Nanobody edits against a DUF6894 domain-containing protein

The target is a DUF6894 domain-containing protein from the Rhizobium/Agrobacterium group.

Target sequence: MIRLYFHIRQGDRLSKDPEGAEFNDLETARAEAVRSARELLSQRVLNGEEIDGQAFELTSEDGAVVDTVRFRDVLRLHEE

Starting nanobody, numbered sequentially along the chain: QVQLVESGGGSVQAGGSLRLSCAASGSTSRIKLLGWFRQAPGKEREGVAALNKDNGNTYYANSVKGRFTVSLDNAKNTVYLQMNSLKPEDTALYYCAALFFNPPAALNPAMYVYWGQGTQVTVSA

Structure prediction before any mutation:
Amino acid sequence: MIRLYFHIRQGDRLSKDPEGAEFNDLETARAEAVRSARELLSQRVLNGEEIDGQAFELTSEDGAVVDTVRFRDVLRLHEE
Amino acid sequence: QVQLVESGGGSVQAGGSLRLSCAASGSTSRIKLLGWFRQAPGKEREGVAALNKDNGNTYYANSVKGRFTVSLDNAKNTVYLQMNSLKPEDTALYYCAALFFNPPAALNPAMYVYWGQGTQVTVSA
């Protein structure tokens, strides 16, 4: 079990998760970050809001960022 | 669309109590998480308490545990924040917020999409 904090980065601004959550491993935590980013993006799309520029910074208890999940990277976009 | 309206703010001396209310209207059946956030002058907005509408789970910042209680009246679509043993450092503009899914970070303000206008709480020494 590892405790990870789901901070959200946008540019120079970091919005912190004060609680964290426990996960079996980093792969499980990353899957939850991807799911949460998709949920947030869907709500922003429905509201006609800007959807770019945010990322999860999965952060360990010692303050180290152990994974970064950019919200735009959870989308399936056709390149043209 | 969801509208959130806070009320119940005011001035109180340290050690006192206040109860904040947040009335939700619109597409309230879609709400999964209701949260209370606060912002003091010159500081970042921070999570205070949140409640999962589906299962009743509650979340509290360490600074308010044991002093603040979040609760929900489903029939009125109203979430409450009971604030006891208030301290001057609790002085802030308090916001209600709503989210349509259950995230891992219930107290991260960047997770929330719908926000109220805020209600001021002032705690004097």

All structures here are predicted, and every binding outcome is computed from them rather than measured.

1. The edit L107V, in the binder's CDR3, is expected to hurt binding badly. Leucine packs against target loop residues P18 and E19, whereas the shorter valine reaches only P18. Binder F100 also loses its packing and backbone hydrogen bond with target Q43, and binder A110 its backbone hydrogen bond to target S15, suggesting that leucine's reach helps seat the whole loop. The starting nanobody remains the working design.

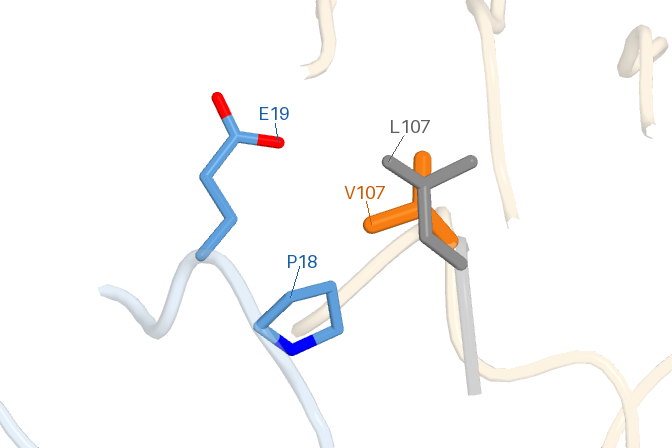
L107V beside target P18 and E19, with the old side chain in gray, the new one in orange and target residues in blue. These views use one predicted model apiece and draw its polar contacts as dashes; the discussion ignores those that don't recur across predictions.

2. With N108Y in CDR3, the modelled interaction gets weaker. Asparagine hydrogen-bonds to target S15 and to the backbones of strand residues F6 and S15, while packing along S15, K16 and D17. Tyrosine keeps the backbone bonds and adds one to target I8, but drops the other bond to S15. Its neighbors rearrange: binder A105 shifts from target D17 to E19, L107 leaves target P18, and A110 leaves target I8. The ring may be too bulky to fit without disturbing them, and the edit is dropped.

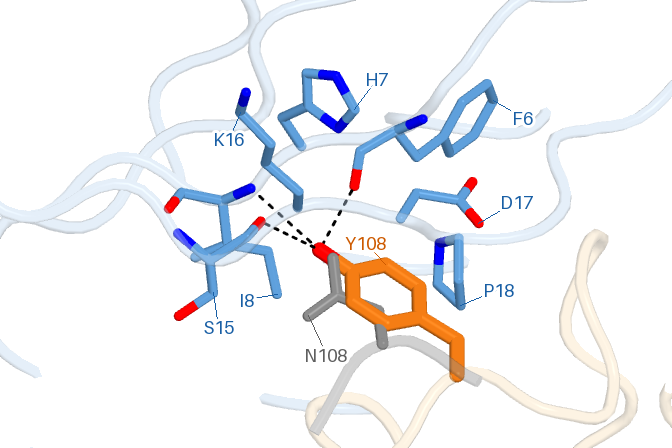
N108Y among target F6, I8, S15, K16, D17 and P18.

3. Combining A105L and N108D in CDR3 makes the modelled interaction much weaker. No reliable bound arrangement emerges, so new contacts cannot be assigned. Leucine may crowd the place where alanine rests on target D17, while aspartate lacks asparagine's hydrogen-bond donor and brings a negative charge near that same acidic residue. Either could be responsible, and neither is kept.

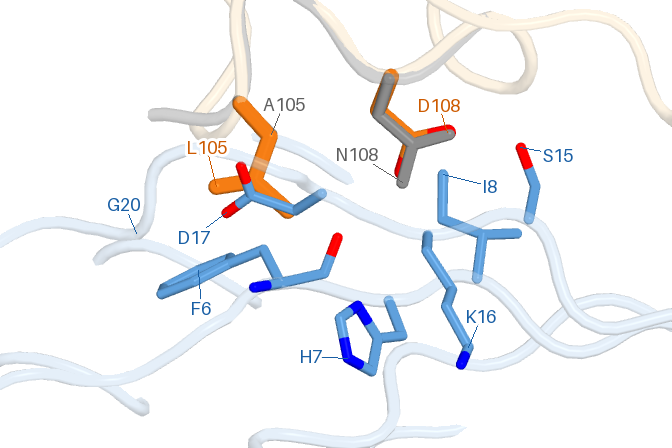
N108D and A105L laid onto the earlier design's pose, near target F6, S15, K16 and D17.

4. P109K, also in CDR3, is expected to hurt. Proline only grazes target S15 and K16, and lysine only S15. However, binder N108 stops packing on target K16 and D17, and binder A110 loses its backbone bond to S15. Proline's rigid ring probably holds these neighbors in position, so it stays.

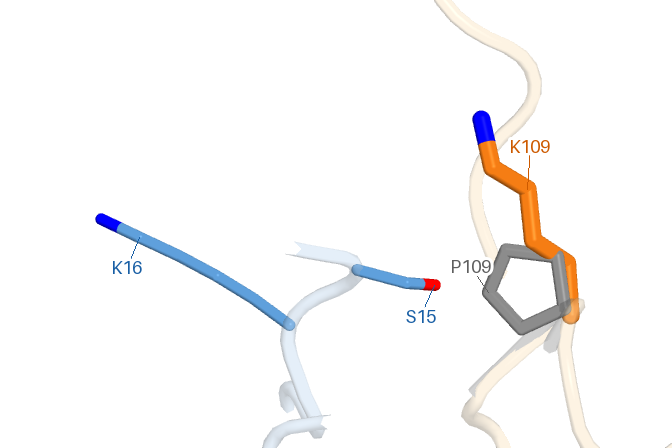
P109K next to target S15 and K16.

5. K53R in CDR2 leaves the modelled interaction essentially unchanged. Neither side chain makes lasting contact with the target, which fits a neutral exchange of one positive residue for another. The working design keeps lysine.

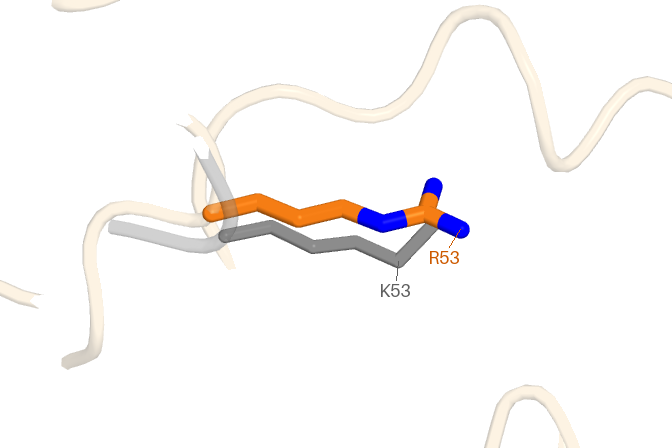
K53R, with no target residue near enough to be drawn.

6. A much weaker modelled interaction follows the CDR3 pair L99D and V113T. Leucine lightly brushes target helix residues L40 and Q43, whereas aspartate has no stable partner. Threonine packs on Q43 as valine does. Nearby, binder F100 loses its hold on Q43 and F101 loses target S36. More polar side chains may support this end of the loop poorly, although the two edits cannot be separated. Both are discarded.

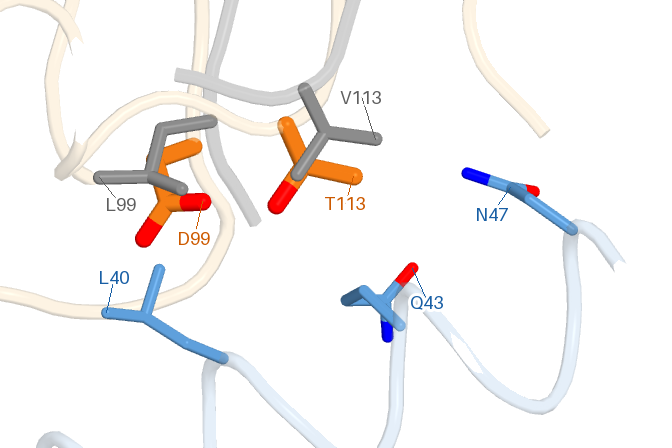
V113T and L99D near target L40, Q43 and N47.

7. Together, P104R and A105Y in CDR3 are expected to hurt severely. In the working design, proline sits against target F6 and E32, between a strand and a helix, and alanine lies on target D17. The edited nanobody cannot be placed with confidence. Both replacements are far larger, and arginine also gives up proline's rigidity, so crowding or a changed loop shape is plausible. Neither carries forward.

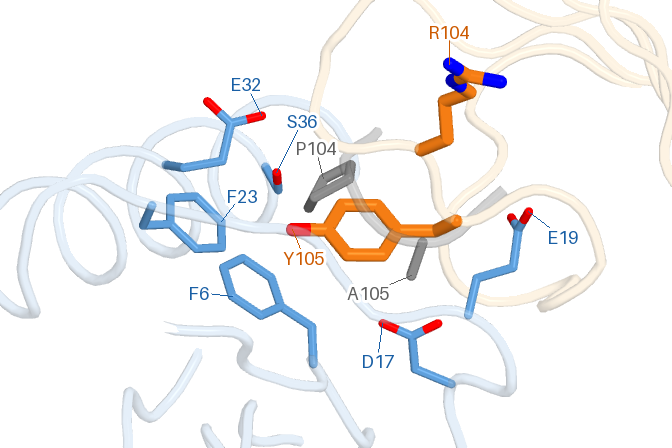
P104R and A105Y near target F6, D17, F23 and E32.

8. A105K alone makes the modelled interaction far weaker, and again no dependable pose is found. A positive charge might seem suited to target D17, which alanine touches. Yet leucine, tyrosine and lysine at this position all accompany an uncertain pose despite their different chemistry, which suggests a shortage of room. Alanine is retained.

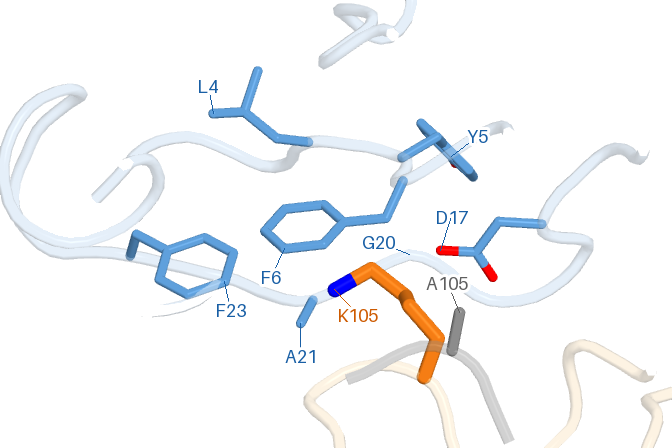
A105K near target F6, D17, G20 and A21.

9. The CDR3 edits F101S and P109I are expected to hurt considerably. Phenylalanine spans S36, E39 and L40 on the target helix, but serine touches only E39, leaving hydrophobic L40 without this partner. Isoleucine merely skims target S15, and binder N108 loses target K16, as it does in design 4. Both edits may contribute, and both are set aside.

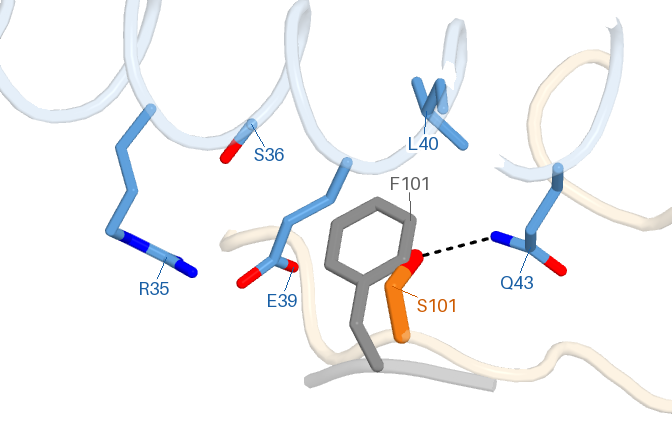
F101S against target S36, E39 and L40.

10. With Y59A in CDR2, the modelled interaction gets stronger. Tyrosine packs against target E19, while alanine scarcely reaches it, and no other contact changes. The contacts do not explain the gain, though a large neutral ring may be a poor neighbor for this acidic loop residue. This becomes the working design.

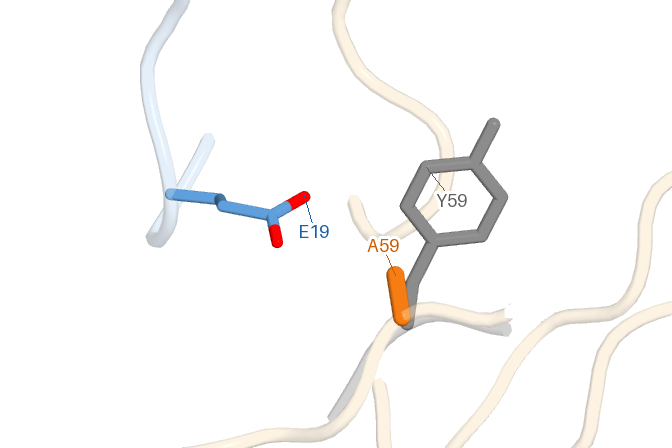
Y59A opposite target E19.

11. Adding F101Q and V113H in CDR3 is expected to hurt greatly. Glutamine keeps target E39 but loses S36 and L40. Histidine preserves valine's packing on target Q43 and adds packing and a hydrogen bond with N47. Meanwhile, hydrogen bonds disappear from binder F100 to target Q43, N102 to target R35, and Y114 to target N47. The pair is not adopted.

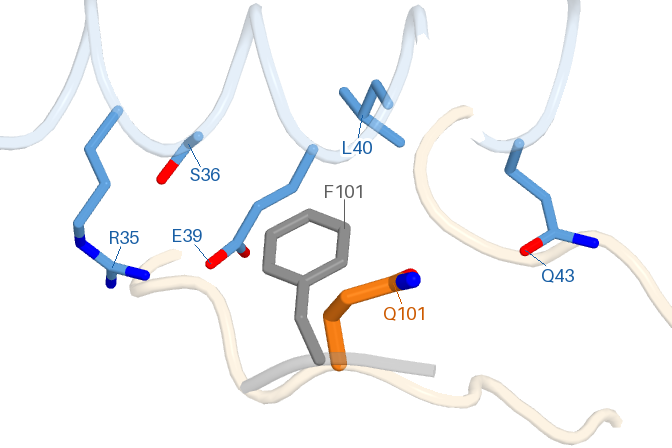
F101Q beside target R35, S36, E39, L40 and Q43.

12. On its own, F101Q also leaves the modelled interaction much weaker. Contact again shrinks to target E39, binder F100 loses its bond to Q43, and binder Y114 comes away from N47. This edit is therefore enough for a large loss without V113H. A flexible polar side chain apparently cannot replace a flat hydrophobic ring against the helix. Design 10 remains the working design.

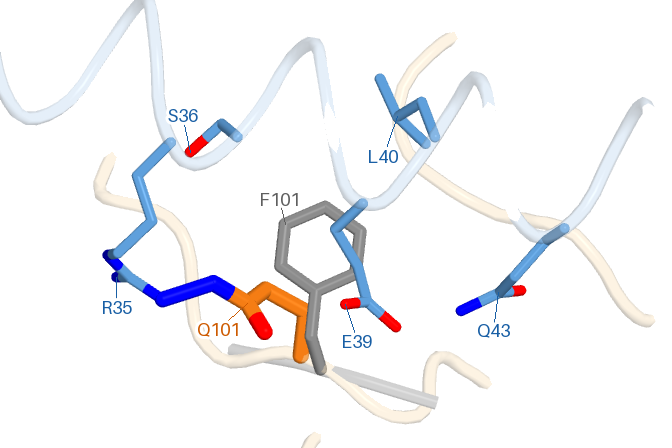
F101Q as a single edit, facing target S36, E39 and L40.

13. The modelled interaction weakens sharply with F101N and M111Y in CDR3, and the pose is too uncertain to read. Asparagine resembles the other polar replacements for F101. Methionine packs on target strand residues I8 and F56, a hydrophobic patch that may suit its flexible chain better than a rigid tyrosine. The effect of M111Y is not isolated, and neither edit is kept.

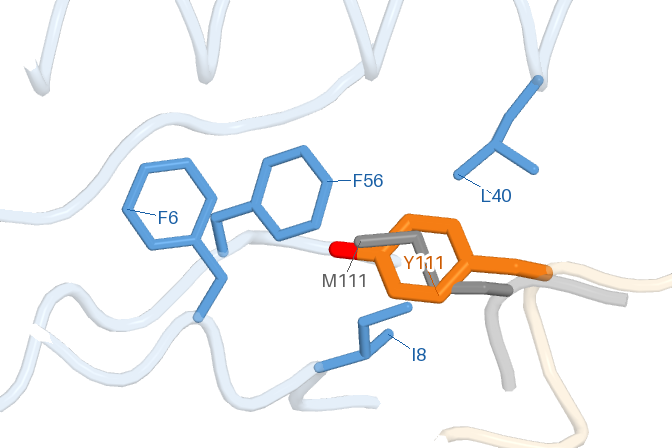
M111Y near target F6, I8, L40 and F56.

14. F101W with Y114L, both in CDR3, is expected to hurt. Tryptophan holds target E39 and L40 but misses S36, and leucine gives up tyrosine's packing and hydrogen bond with target N47. Binder framework residue E44 gains a salt bridge to target R13, while binder F100 loses its bond to Q43. The decline is milder than in the designs with a polar residue at 101, consistent with the value of covering L40. The working design is unchanged.

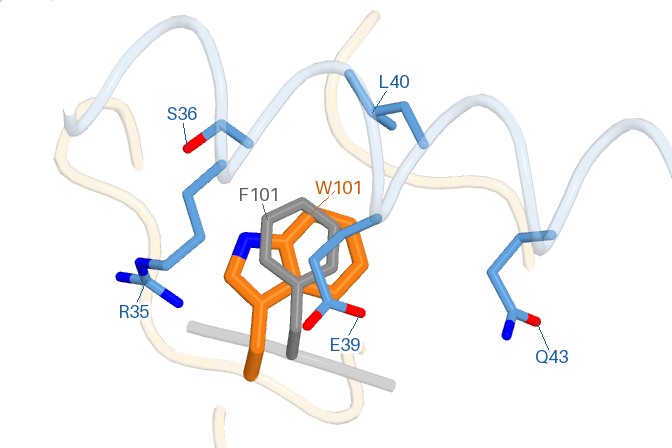
F101W against target S36, E39 and L40.

15. A59R in CDR2, paired with Y114V in CDR3, is expected to help. Arginine packs on target E19 and forms a salt bridge with it, where alanine hardly makes contact. Valine abandons target N47, and binder F100 loses its backbone bond to Q43, so neither contact appears essential. Charge pairing is a plausible source of the gain, but neither edit is tested alone. Both enter the working design.

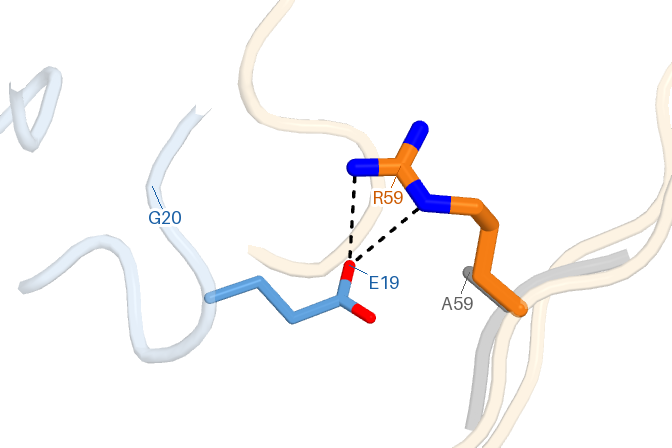
A59R near target E19 and G20.

16. Under R59Y in CDR2 and A105S in CDR3, the modelled interaction gets much weaker. Tyrosine loses the salt bridge and only brushes target E19. Serine hydrogen-bonds to target D17 and packs on E19, and the backbone of binder A106 also bonds to E19. However, binder N108 loses its packing and hydrogen bonds with target S15. Even a small addition at 105 may shift the loop, though the lost charge pair could matter too. Both edits are dropped.

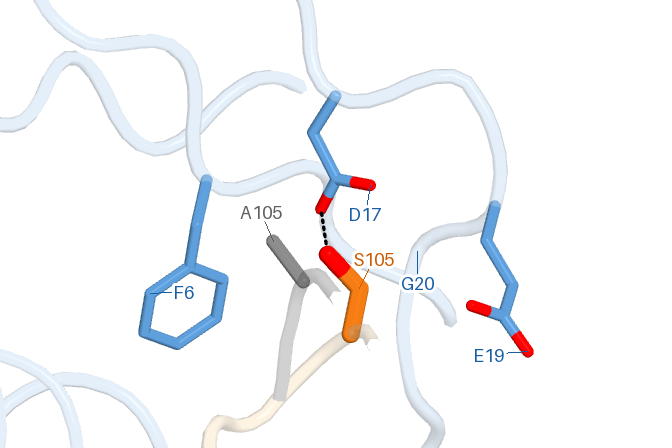
A105S near target F6, D17, E19 and G20.

Design 15 is the best overall, differing from the start by Y59R and Y114V. Its modelled interaction is stronger than the starting nanobody's, and its predicted interface is moderately confident.

Final sequence: QVQLVESGGGSVQAGGSLRLSCAASGSTSRIKLLGWFRQAPGKEREGVAALNKDNGNTRYANSVKGRFTVSLDNAKNTVYLQMNSLKPEDTALYYCAALFFNPPAALNPAMYVVWGQGTQVTVSA

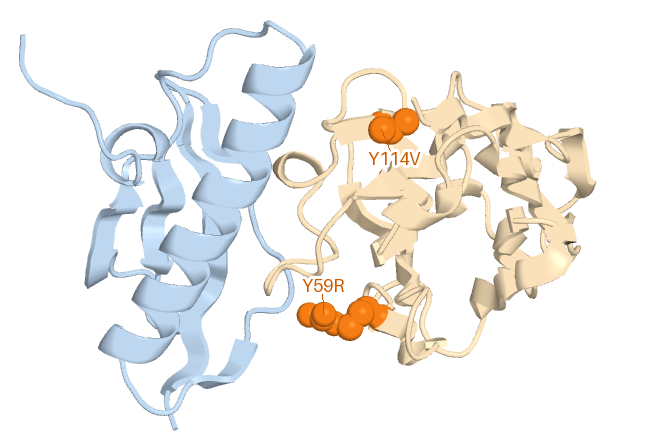
The final complex, with the target in pale blue, the binder in pale orange and side chains that differ from the start as orange spheres.

Against this target, the predictions favor a largely intact CDR3 spanning helix, strands and loop. On the helix, they favor phenylalanine at binder position 101 over target S36, E39 and L40, with binder F100 and V113 against Q43. Along the target's strands and loop, they favor leucine's reach at 107 for P18 and E19, asparagine's compact amide at 108 for F6 and S15, and a small alanine at 105 beside D17. Rigid P109 appears to support this arrangement. Binder P104 against target F6, and M111 against I8 and F56, supply hydrophobic packing, though neither is tested alone.

The room for change lies at binder position 59, where alanine is favored over tyrosine and the best design pairs arginine with target E19, and at 114, where tyrosine appears dispensable. The predictions disfavor polar residues at 101, anything larger than alanine at 105, shortening 107, and bulk at 108, even where an edit adds hydrogen bonds.